A binder for this site on PsbP, from Cyanobacteriota, has to cover a chemically mixed surface. Strands bearing small and aliphatic side chains lie beside a helix and loops with charged and amide groups. Burying the nonpolar parts is generally favorable, but any polar group covered along the way gives up water and needs a new partner.

The target sequence is: MKRLFLLLLAGIAVSACSPGESVSQSTPSPASPTPLPSLPPPPTPLASPSPASPVSQTYRDPKGQFEISFPRGYTHKGTGTGVAFVSADQGFAGAVDYGSAEGSQLTSEQLETALKTEYQTRLQEVTWQATKVQPDGSVRIDWVGKDNNNNTLDAVSIVEQRGNTIYVLNLLGVNQPYQNYNQDAEAIVNSYRIQPGSPASPAPNASPASPQSSLQSPASQNSQDSQN

The starting binder, a nanobody, is: EVQLVESGGGLVQPGGSLRLSCTTSTSISSFIAMGWYRQAPGKQRELVASIFSDDSTHYADSMKGRFTISRDNARNTVFLEMNNLTTEDTAVYYCNALRYSGLPLFGVYWGQGTQVTVSS

The predicted pose of the binder on its target:
């Protein structure tokens, strides 16, 4: 409810565009037919939807797992299994973190449940909001919460599995509404690309279902009903 | 556990200077950001300055040119030098630090604050 009212008030800021009849743009009707950001605003005076921030720095994971880019003024730091980043005003922060699925193949629902279960054990409070399976199979989860130091978090998490690796991108307004950073968040998400990591060749020996059992592993074939 | 301890506040005359210090219980190289906020009575807490793990800095517009943030990694200390103080700078000043603590957490830590009073 309150976020809805805040959006409406921001839409009132749109009244700034009260089609300034003083503006020489005297288009009578289409001047801004809706107070809401239209779901798909056709590119009227703007040639394209404008809001994503330009990015200026790219982080490449040293293990080749992903790339991500950040708007000007962001600081980032590699973590060994991902990257952490923060805006210049400290109000927006996030991380990519990845790990092994340990041979499992998880559905979207299982990924969602695993993330929610883990976050509930680590946050003082959490309230789940929208959840959406995206066209690329990733799951976007909106949530608000508190950490153990009474900081308010207004957040988006995106979780997905590619091969044997689970990737999570978190974006958080820290004591700030997420929506104050929508343009930065969109730029970061649009730049986020999971690469086919190439661990030393996905261990062809690690594909037991493959006919590579034809390796000459006579030893390995002792499965002779190990009798018993 | 991370602890932040501020010092260096006090009473100063307009036009004067103060240097605030914030000492951490852990290595400051573990933080992606540290900074100073302030809160005057009846107002919201506002950012004053930040220093980041790559040594870059950021200042709120009203503090540019008067305040300087710096750090000493060997002493686990962040400083705020404040010059040309006015009565509008009277507030409690808080040190903060951010550390990535594994999803979903950024550890966001706050000191207890140090009072700065600018009065003639």
């Amino acid at each position: 409810m309150k976020r809805l009212f805040l959006l409406l008030l921001a839409g009132i800021a749109v009244s700034a565009c009260s089609p300034g009849e003083s503006v020489s743009q005297s288009t009578p009707s289409p001047a801004s037919p809706t107070p809401l950001p239209s779901l798909p605003p056709p590119p009227t005076p703007l040639a394209s939807p404008s809001p994503a921030s330009p990015v200026s720095q790219t982080y490449r994971d040293p293990k080749g797992q992903f790339e991500i880019s950040f708007p000007r003024g962001y600081t980032h730091k590699g973590t060994g299994t991902g990257v952490a980043f923060v805006s210049a005003d400290q109000g927006f922060a996030g991380a990519v973190d990845y790990g092994s699925a340990e041979g499992s193949q998880l559905t979207s629902e299982q990924l969602e449940t695993a993330l929610k279960t883990e976050y509930q054990t680590r946050l003082q409070e959490v309230t789940w909001q929208a959840t959406k399976v995206q066209p690329d199979g990733s799951v976007r989860i909106d949530w608000v919460g508190k950490d153990n130091n009474n900081n308010t978090l207004d957040a988006v998490s995106i979780v997905e599995q590619r091969g044997n690796t689970i990737y999570v991108l978190n974006l958080l307004g820290v004591n700030q509404p997420y929506q104050n950073y929508n343009q930065d968040a969109e730029a970061i998400v649009n730049s986020y690309r999971i690469q086919p990591g190439s661990p030393a060749s996905p261990a062809p020996n690690a594909s037991p279902a493959s006919p590579q059992s034809s390796l000459q592993s006579p030893a390995s074939q002792n499965s002779q009903d190990s009798q018993n | 556990e991370v602890q932040l301890v501020e010092s260096g506040g006090g009473l100063v005359q307009p036009g004067g200077s103060l240097r605030l210090s914030c000492t951490t219980s852990t290595s400051i190289s573990s933080f992606i950001a540290m900074g100073w906020y302030r809160q005057a009575p009846g107002k919201q807490r506002e950012l004053v300055a930040s220093i980041f793990s790559d040594d870059s800095t950021h200042y709120a517009d009203s503090m540019k040119g008067r305040f300087t943030i710096s750090r000493d990694n060997a002493r686990n200390t962040v400083f705020l030098e404040m010059n040309n103080l006015t009565t509008e700078d009277t507030a409690v000043y808080y040190c903060n630090a951010l550390r990535y603590s594994g999803l979903p957490l950024f550890g966001v830590y706050w000191g207890q604050g140090t009072q700065v009073t600018v009065s003639s």

Residues are numbered sequentially along each chain, not by an antibody scheme. All structures and effects here are computed, not measured, with each outcome drawn from a comparison of modelled interfaces. Every mutant is made from, and judged against, the best design so far, called the parent. Mutated residues always belong to the binder, and the partners they touch belong to the target.

The first mutation, G107D, replaces a CDR3 glycine that has no steady contact with the target. Predicted affinity falls. Asp107 only grazes Asn149, and amid other rearrangements the binder's Ala33 and Asn96 lose hold of the target's Gln90. Glycine may allow a loop shape that aspartate disturbs, and it is retained.

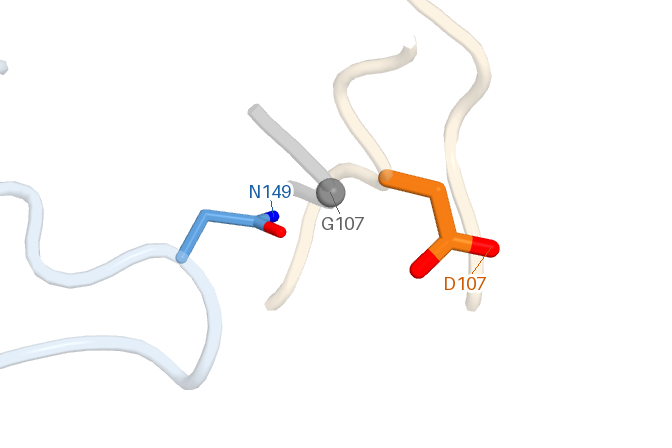
G107D near the target's Asn149, with the old side chain gray, the new one orange and target residues blue. Here and below, any dashes link polar atoms that lie close in one sampled model; the text follows the consensus of the predictions, so the two can differ.

The next mutant pairs A33L in CDR1 with D54K in CDR2. Ala33 rests against Gln90, while Asp54 brushes Thr75. The result is a large predicted loss, with no reliable placement of the binder. Leucine may crowd Gln90, but its effect cannot be separated from the charge reversal at 54.

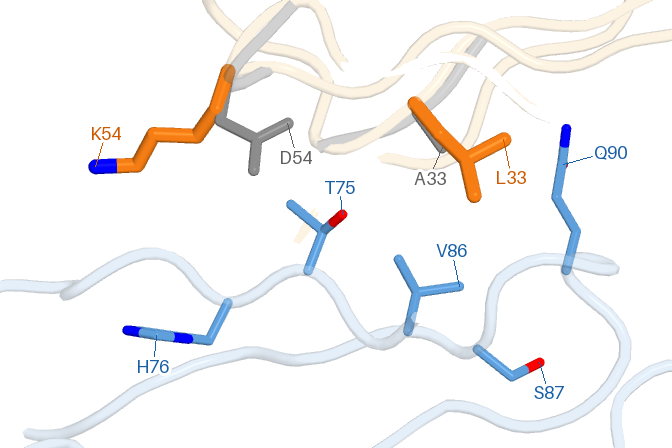
A33L and D54K, laid onto the parent's pose, with the target's Thr75, His76, Val86, Ser87 and Gln90.

I32V, F106L and V108I alter hydrophobic residues together. Ile32 in CDR1 lies across Thr75, His76, Ala84, Phe85 and Val86. In CDR3, Phe106 covers Ala84, Ala93, Gly94 and Leu172, and Val108 hydrogen-bonds through its backbone to Asn149 and Asn151. Predicted affinity rises sharply, and this mutant becomes the parent. Val32 meets Lys77 and Val86, Leu106 keeps all but Ala84, and Ile108 preserves the backbone bonds while reaching Val174. The binder's Gly102 also gains a backbone bond to the target's Arg122, as Leu103 loses one. The aliphatic set probably fits the strands better, though no single mutation can be credited.

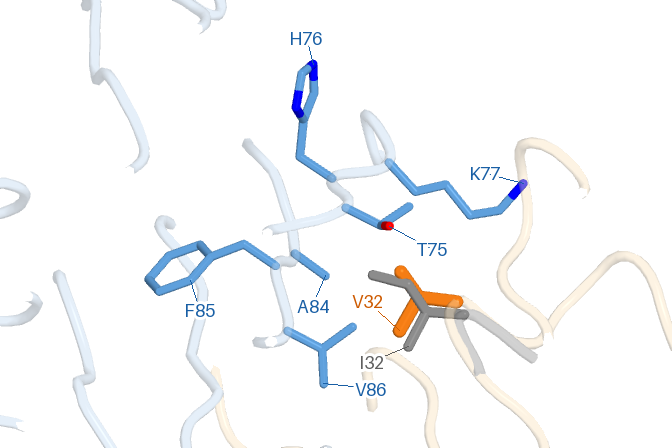
I32V beside the target's Thr75, His76, Lys77, Ala84, Phe85 and Val86.

S30D and L98I change residues with only glancing contacts: Ser30 in CDR1 with Lys77, and Leu98 in CDR3 with Val86, Gln90 and Ala93. The mutant scores above the parent in predicted affinity, and both mutations are carried forward. Ile98 settles against Gln90 as the binder's Ala33 eases away, while Asp30 still only skims Lys77. Closer packing or a loose attraction between opposite charges could be responsible.

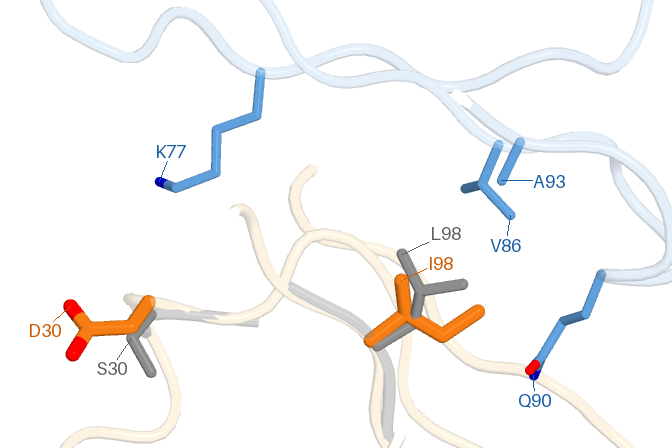
L98I and S30D with the target's Lys77, Val86, Gln90 and Ala93.

S29I, V32F and G102K enlarge residues in CDR1 and CDR3. The backbones of Ser29 and Gly102 bond to Lys77 and Arg122 respectively, and Val32 now contacts Thr75, His76, Lys77 and Val86. Predicted affinity drops steeply, and the complex has no dependable arrangement. A ring at 32 may be too bulky, or lysine may be repelled by Arg122.

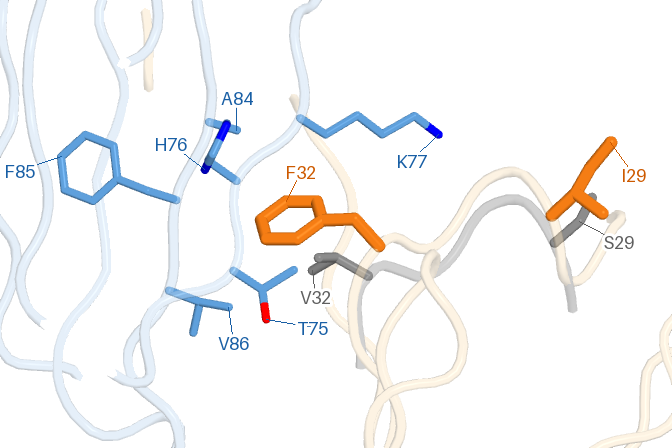
V32F and S29I with the target's Thr75, His76, Lys77, Ala84, Phe85 and Val86.

In the mutant carrying G35S and L103E, Gly35 of CDR1 starts at the fringe of Gln90. Leu103 of CDR3 lies against Leu4 and Glu118, with a backbone bond to Tyr119. A large predicted loss follows, and the binder's position becomes uncertain. Bringing a carboxylate next to Glu118 is a plausible cause, although the serine may contribute.

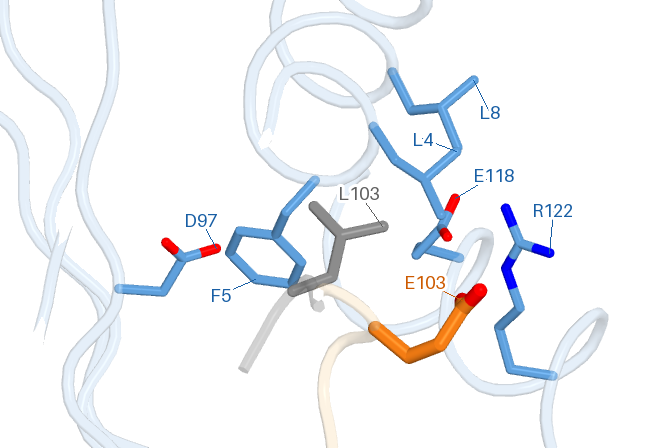
L103E with the target's Leu4, Phe5, Leu8, Asp97, Glu118 and Arg122.

D54Y and I108R replace the aspartate near Thr75 and the isoleucine that bonds to Asn149 and Asn151 and touches Val174. This mutant scores far below the parent in predicted affinity and cannot be docked convincingly. Arginine could in principle keep the backbone bonds, but its long, charged side chain seems a poor neighbor for Val174. The tyrosine's share is unknown.

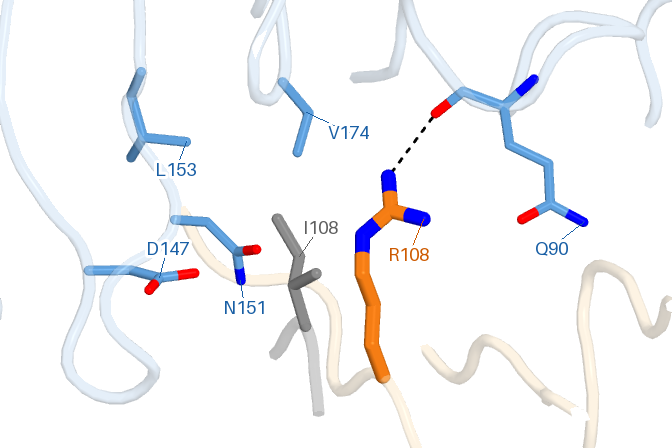
I108R with the target's Gln90, Asp147, Asn151, Leu153 and Val174.

S56A, G102D and L105M come next. Ser56 in CDR2 grazes Thr75, Gly102 bonds to Arg122, and Leu105 in CDR3 nestles among Tyr119, Arg122 and Trp143. Predicted affinity decreases greatly. The binder shifts, Ala56 has no steady partner, and Met105 trades leucine's contacts for Leu123. Asp102 keeps the backbone bond and leans on Arg122, but the binder's Ser101 loses its bonds to that arginine. Adding an opposite charge apparently does not compensate for unseating the loop.

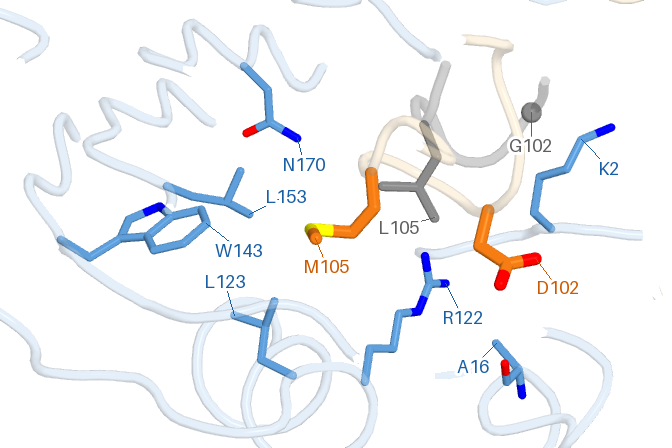
L105M and G102D with the target's Lys2, Ala16, Arg122, Leu123, Trp143, Leu153 and Asn170.

F52L acts alone on a CDR2 ring that spans Thr75, Val86 and Ala88. The predicted loss is large, and no trustworthy binding mode remains. Leucine is also hydrophobic, so the breadth and flatness of the ring are probably what this patch requires.

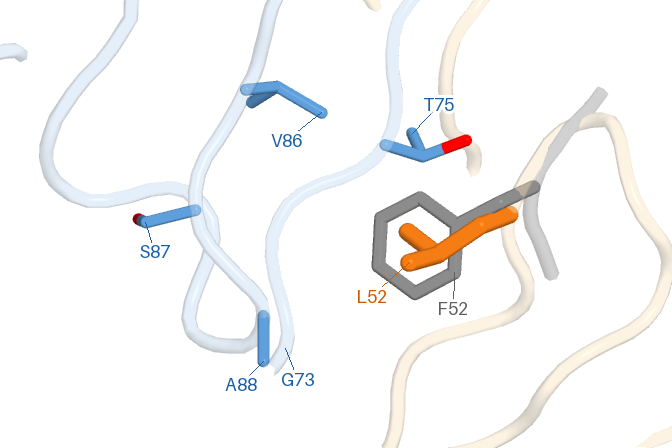
F52L with the target's Gly73, Thr75, Val86, Ser87 and Ala88.

P104A removes a CDR3 proline that, in the current parent, touches Ala95, Val96, Asp97, Val168 and Asn170 and makes a backbone bond to Asn170. Predicted affinity increases, and the mutation is kept. Ala104 retains the bond and the contacts with Ala95, Val168 and Asn170, while the binder's Ser101 loses a side-chain bond to the target's Arg122. Contacts alone do not explain the gain; perhaps removing the ring relieves strain.

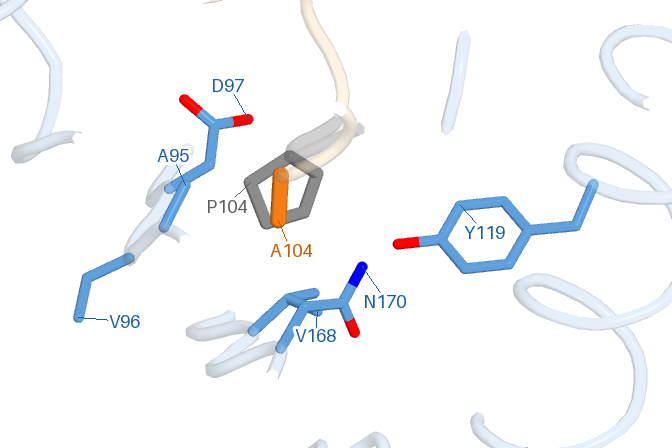
P104A with the target's Ala95, Val96, Asp97, Tyr119, Val168 and Asn170.

S56G and Y100L change the serine near Thr75 and a CDR3 tyrosine that covers Thr79, Ala84, Ala95 and Asp97, hydrogen-bonding to the last. The pair gives a predicted loss. Gly56 has no steady contact, and Leu100 reaches only Thr79. New backbone bonds from the binder's Leu103 and Ala104 to the target's Asp97 seem insufficient to replace the ring and its hydroxyl.

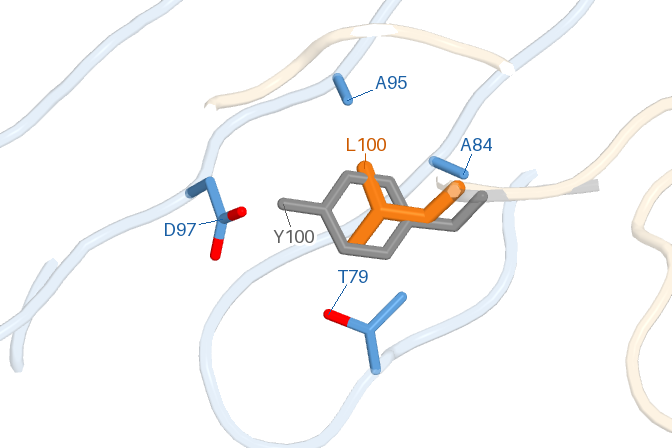
Y100L with the target's Thr79, Ala84, Ala95 and Asp97.

V32Y, S50P and L105F touch all the CDRs. Val32 sits on the patch from Thr75 to Lys77 and on Val86, Ser50 hydrogen-bonds to Gln90, and Leu105 meets Tyr119, Arg122 and Trp143. Predicted affinity falls a long way, leaving the binding geometry unresolved. Proline cannot supply serine's hydroxyl, and either new ring could overfill its site.

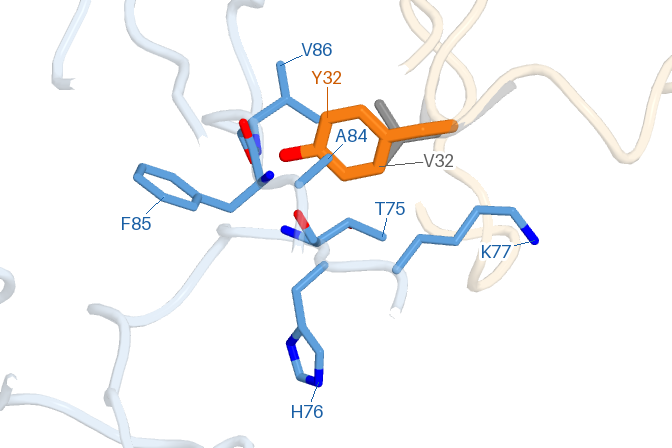
V32Y, laid onto the parent's pose, with the target's Thr75, His76, Lys77, Ala84, Phe85 and Val86.

H58Y exchanges one ring for another where CDR2 meets Ala88. Predicted affinity is essentially unchanged, so the parent keeps histidine. Tyr58 holds Ala88 and extends to Asp89, suggesting that extra contact at this edge is worth little.

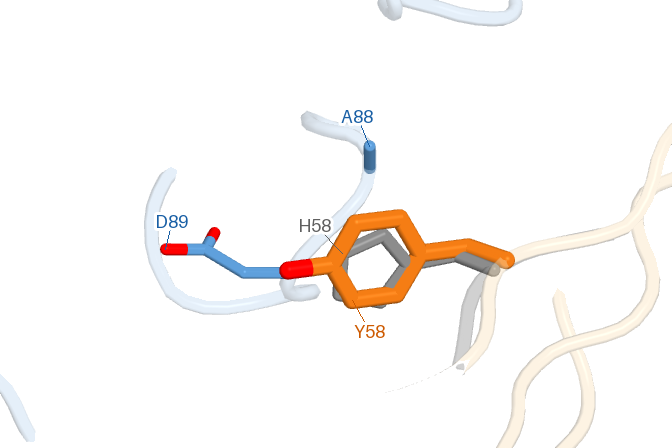
H58Y with the target's Ala88 and Asp89.

A33Y enlarges a residue that now makes only light contact with Val86 and Gln90. There is a large predicted loss, and the binder finds no well-defined seat. Together with the earlier mutant containing A33L, this suggests that there is little spare room here, however lightly the alanine touches.

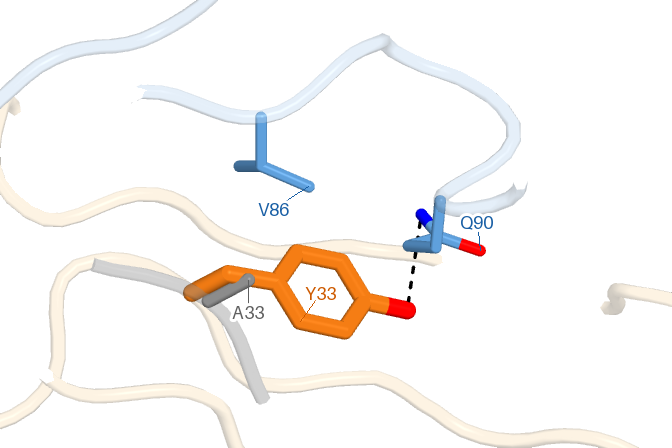
A33Y with the target's Val86 and Gln90.

S53N, D54N and Y100I combine changes in CDR2 and CDR3. Ser53 skims Thr75, His76 and Lys77, Asp54 skims Thr75, and Tyr100 spans the strands and bonds to Asp97. The mutant's predicted affinity is far below the parent's. Asn53 gains a bond to the His76 backbone and contact with Lys77, and Asn54 stays marginal, but Ile100 keeps only Thr79 and Ala95. Losing tyrosine is again a likely cause, although every mutant that replaces Asp54 has also fared badly.

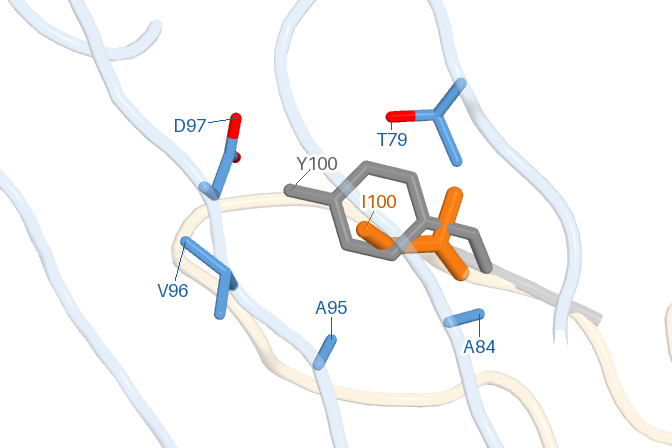
Y100I with the target's Thr79, Ala84, Ala95, Val96 and Asp97.

G35K puts a long, charged side chain where glycine hardly reaches Gln90. Predicted affinity decreases sharply. Lys35 touches Gln90 and bonds to the backbone of Ser87 and Ala88, but the binder's Leu47, Ser50 and His58 lose their contacts with the target's Asp89, Gln90 and Ala88 respectively. The lysine appears to make its bonds by pushing this loop away from established partners.

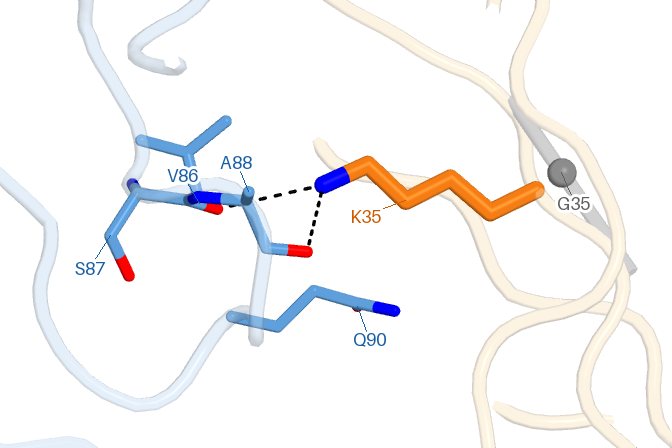
G35K, with the parent laid onto the new pose, and the target's Val86, Ser87, Ala88 and Gln90.

V32L and S101N change the valine on Thr75, His76, Lys77 and Val86 and the CDR3 serine whose backbone bonds to Arg122. Predicted affinity holds about level, and neither is adopted. Leu32 exchanges Lys77 for Ala84 and Phe85, much like the original isoleucine, and Asn101 keeps the backbone bond. Both positions seem to tolerate modest changes.

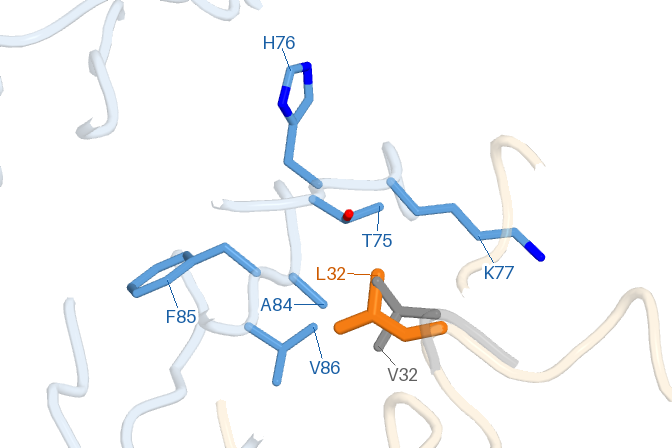
V32L with the target's Thr75, His76, Lys77, Ala84, Phe85 and Val86.

The best design overall carries S30D, I32V, L98I, P104A, F106L and V108I. Its interface is modelled with confidence, and its predicted affinity is far above that of the starting nanobody.

Its sequence is: EVQLVESGGGLVQPGGSLRLSCTTSTSISDFVAMGWYRQAPGKQRELVASIFSDDSTHYADSMKGRFTISRDNARNTVFLEMNNLTTEDTAVYYCNAIRYSGLALLGIYWGQGTQVTVSS

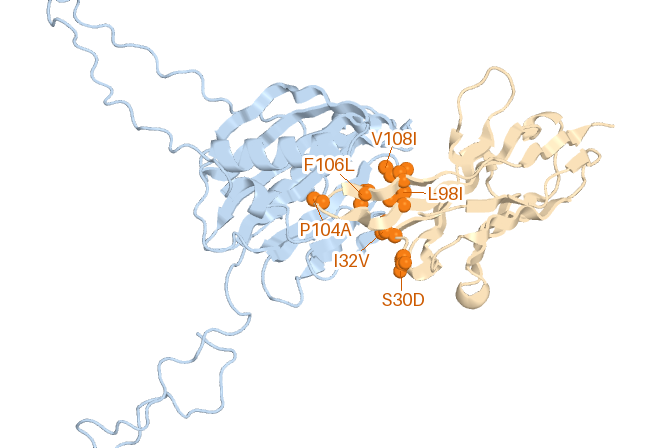
The final complex, with the target pale blue, the binder pale orange and side chains that differ from the start as orange spheres.

For this target, the predictions favor a largely hydrophobic CDR3 secured by backbone hydrogen bonds. The binder's Leu103 and Leu105 face the helix bearing Glu118, Tyr119 and Arg122, a small Ala104 sits by Asn170, Leu106 covers Ala93, Gly94 and Leu172, and Ile108 reaches Val174 while bonding to Asn149 and Asn151. Aromatic rings are favored at binder position 52, over the target's Val86, and probably at 100, where tyrosine also bonds to the target's Asp97. Position 32 suits a medium-sized aliphatic residue.

Around the target's Gln90, the predictions favor keeping the binder's Ala33 and Gly35 small, with Ser50 and Asn96 supplying hydrogen bonds and Ile98 lying alongside. They disfavor bulk at 33 and 35 and aspartate at 107. Rings at 32 and charges at 102, 103 or 108 also look risky, though they were tested only in combination. New contacts are not expected to help when they displace the ones that already seat the binder.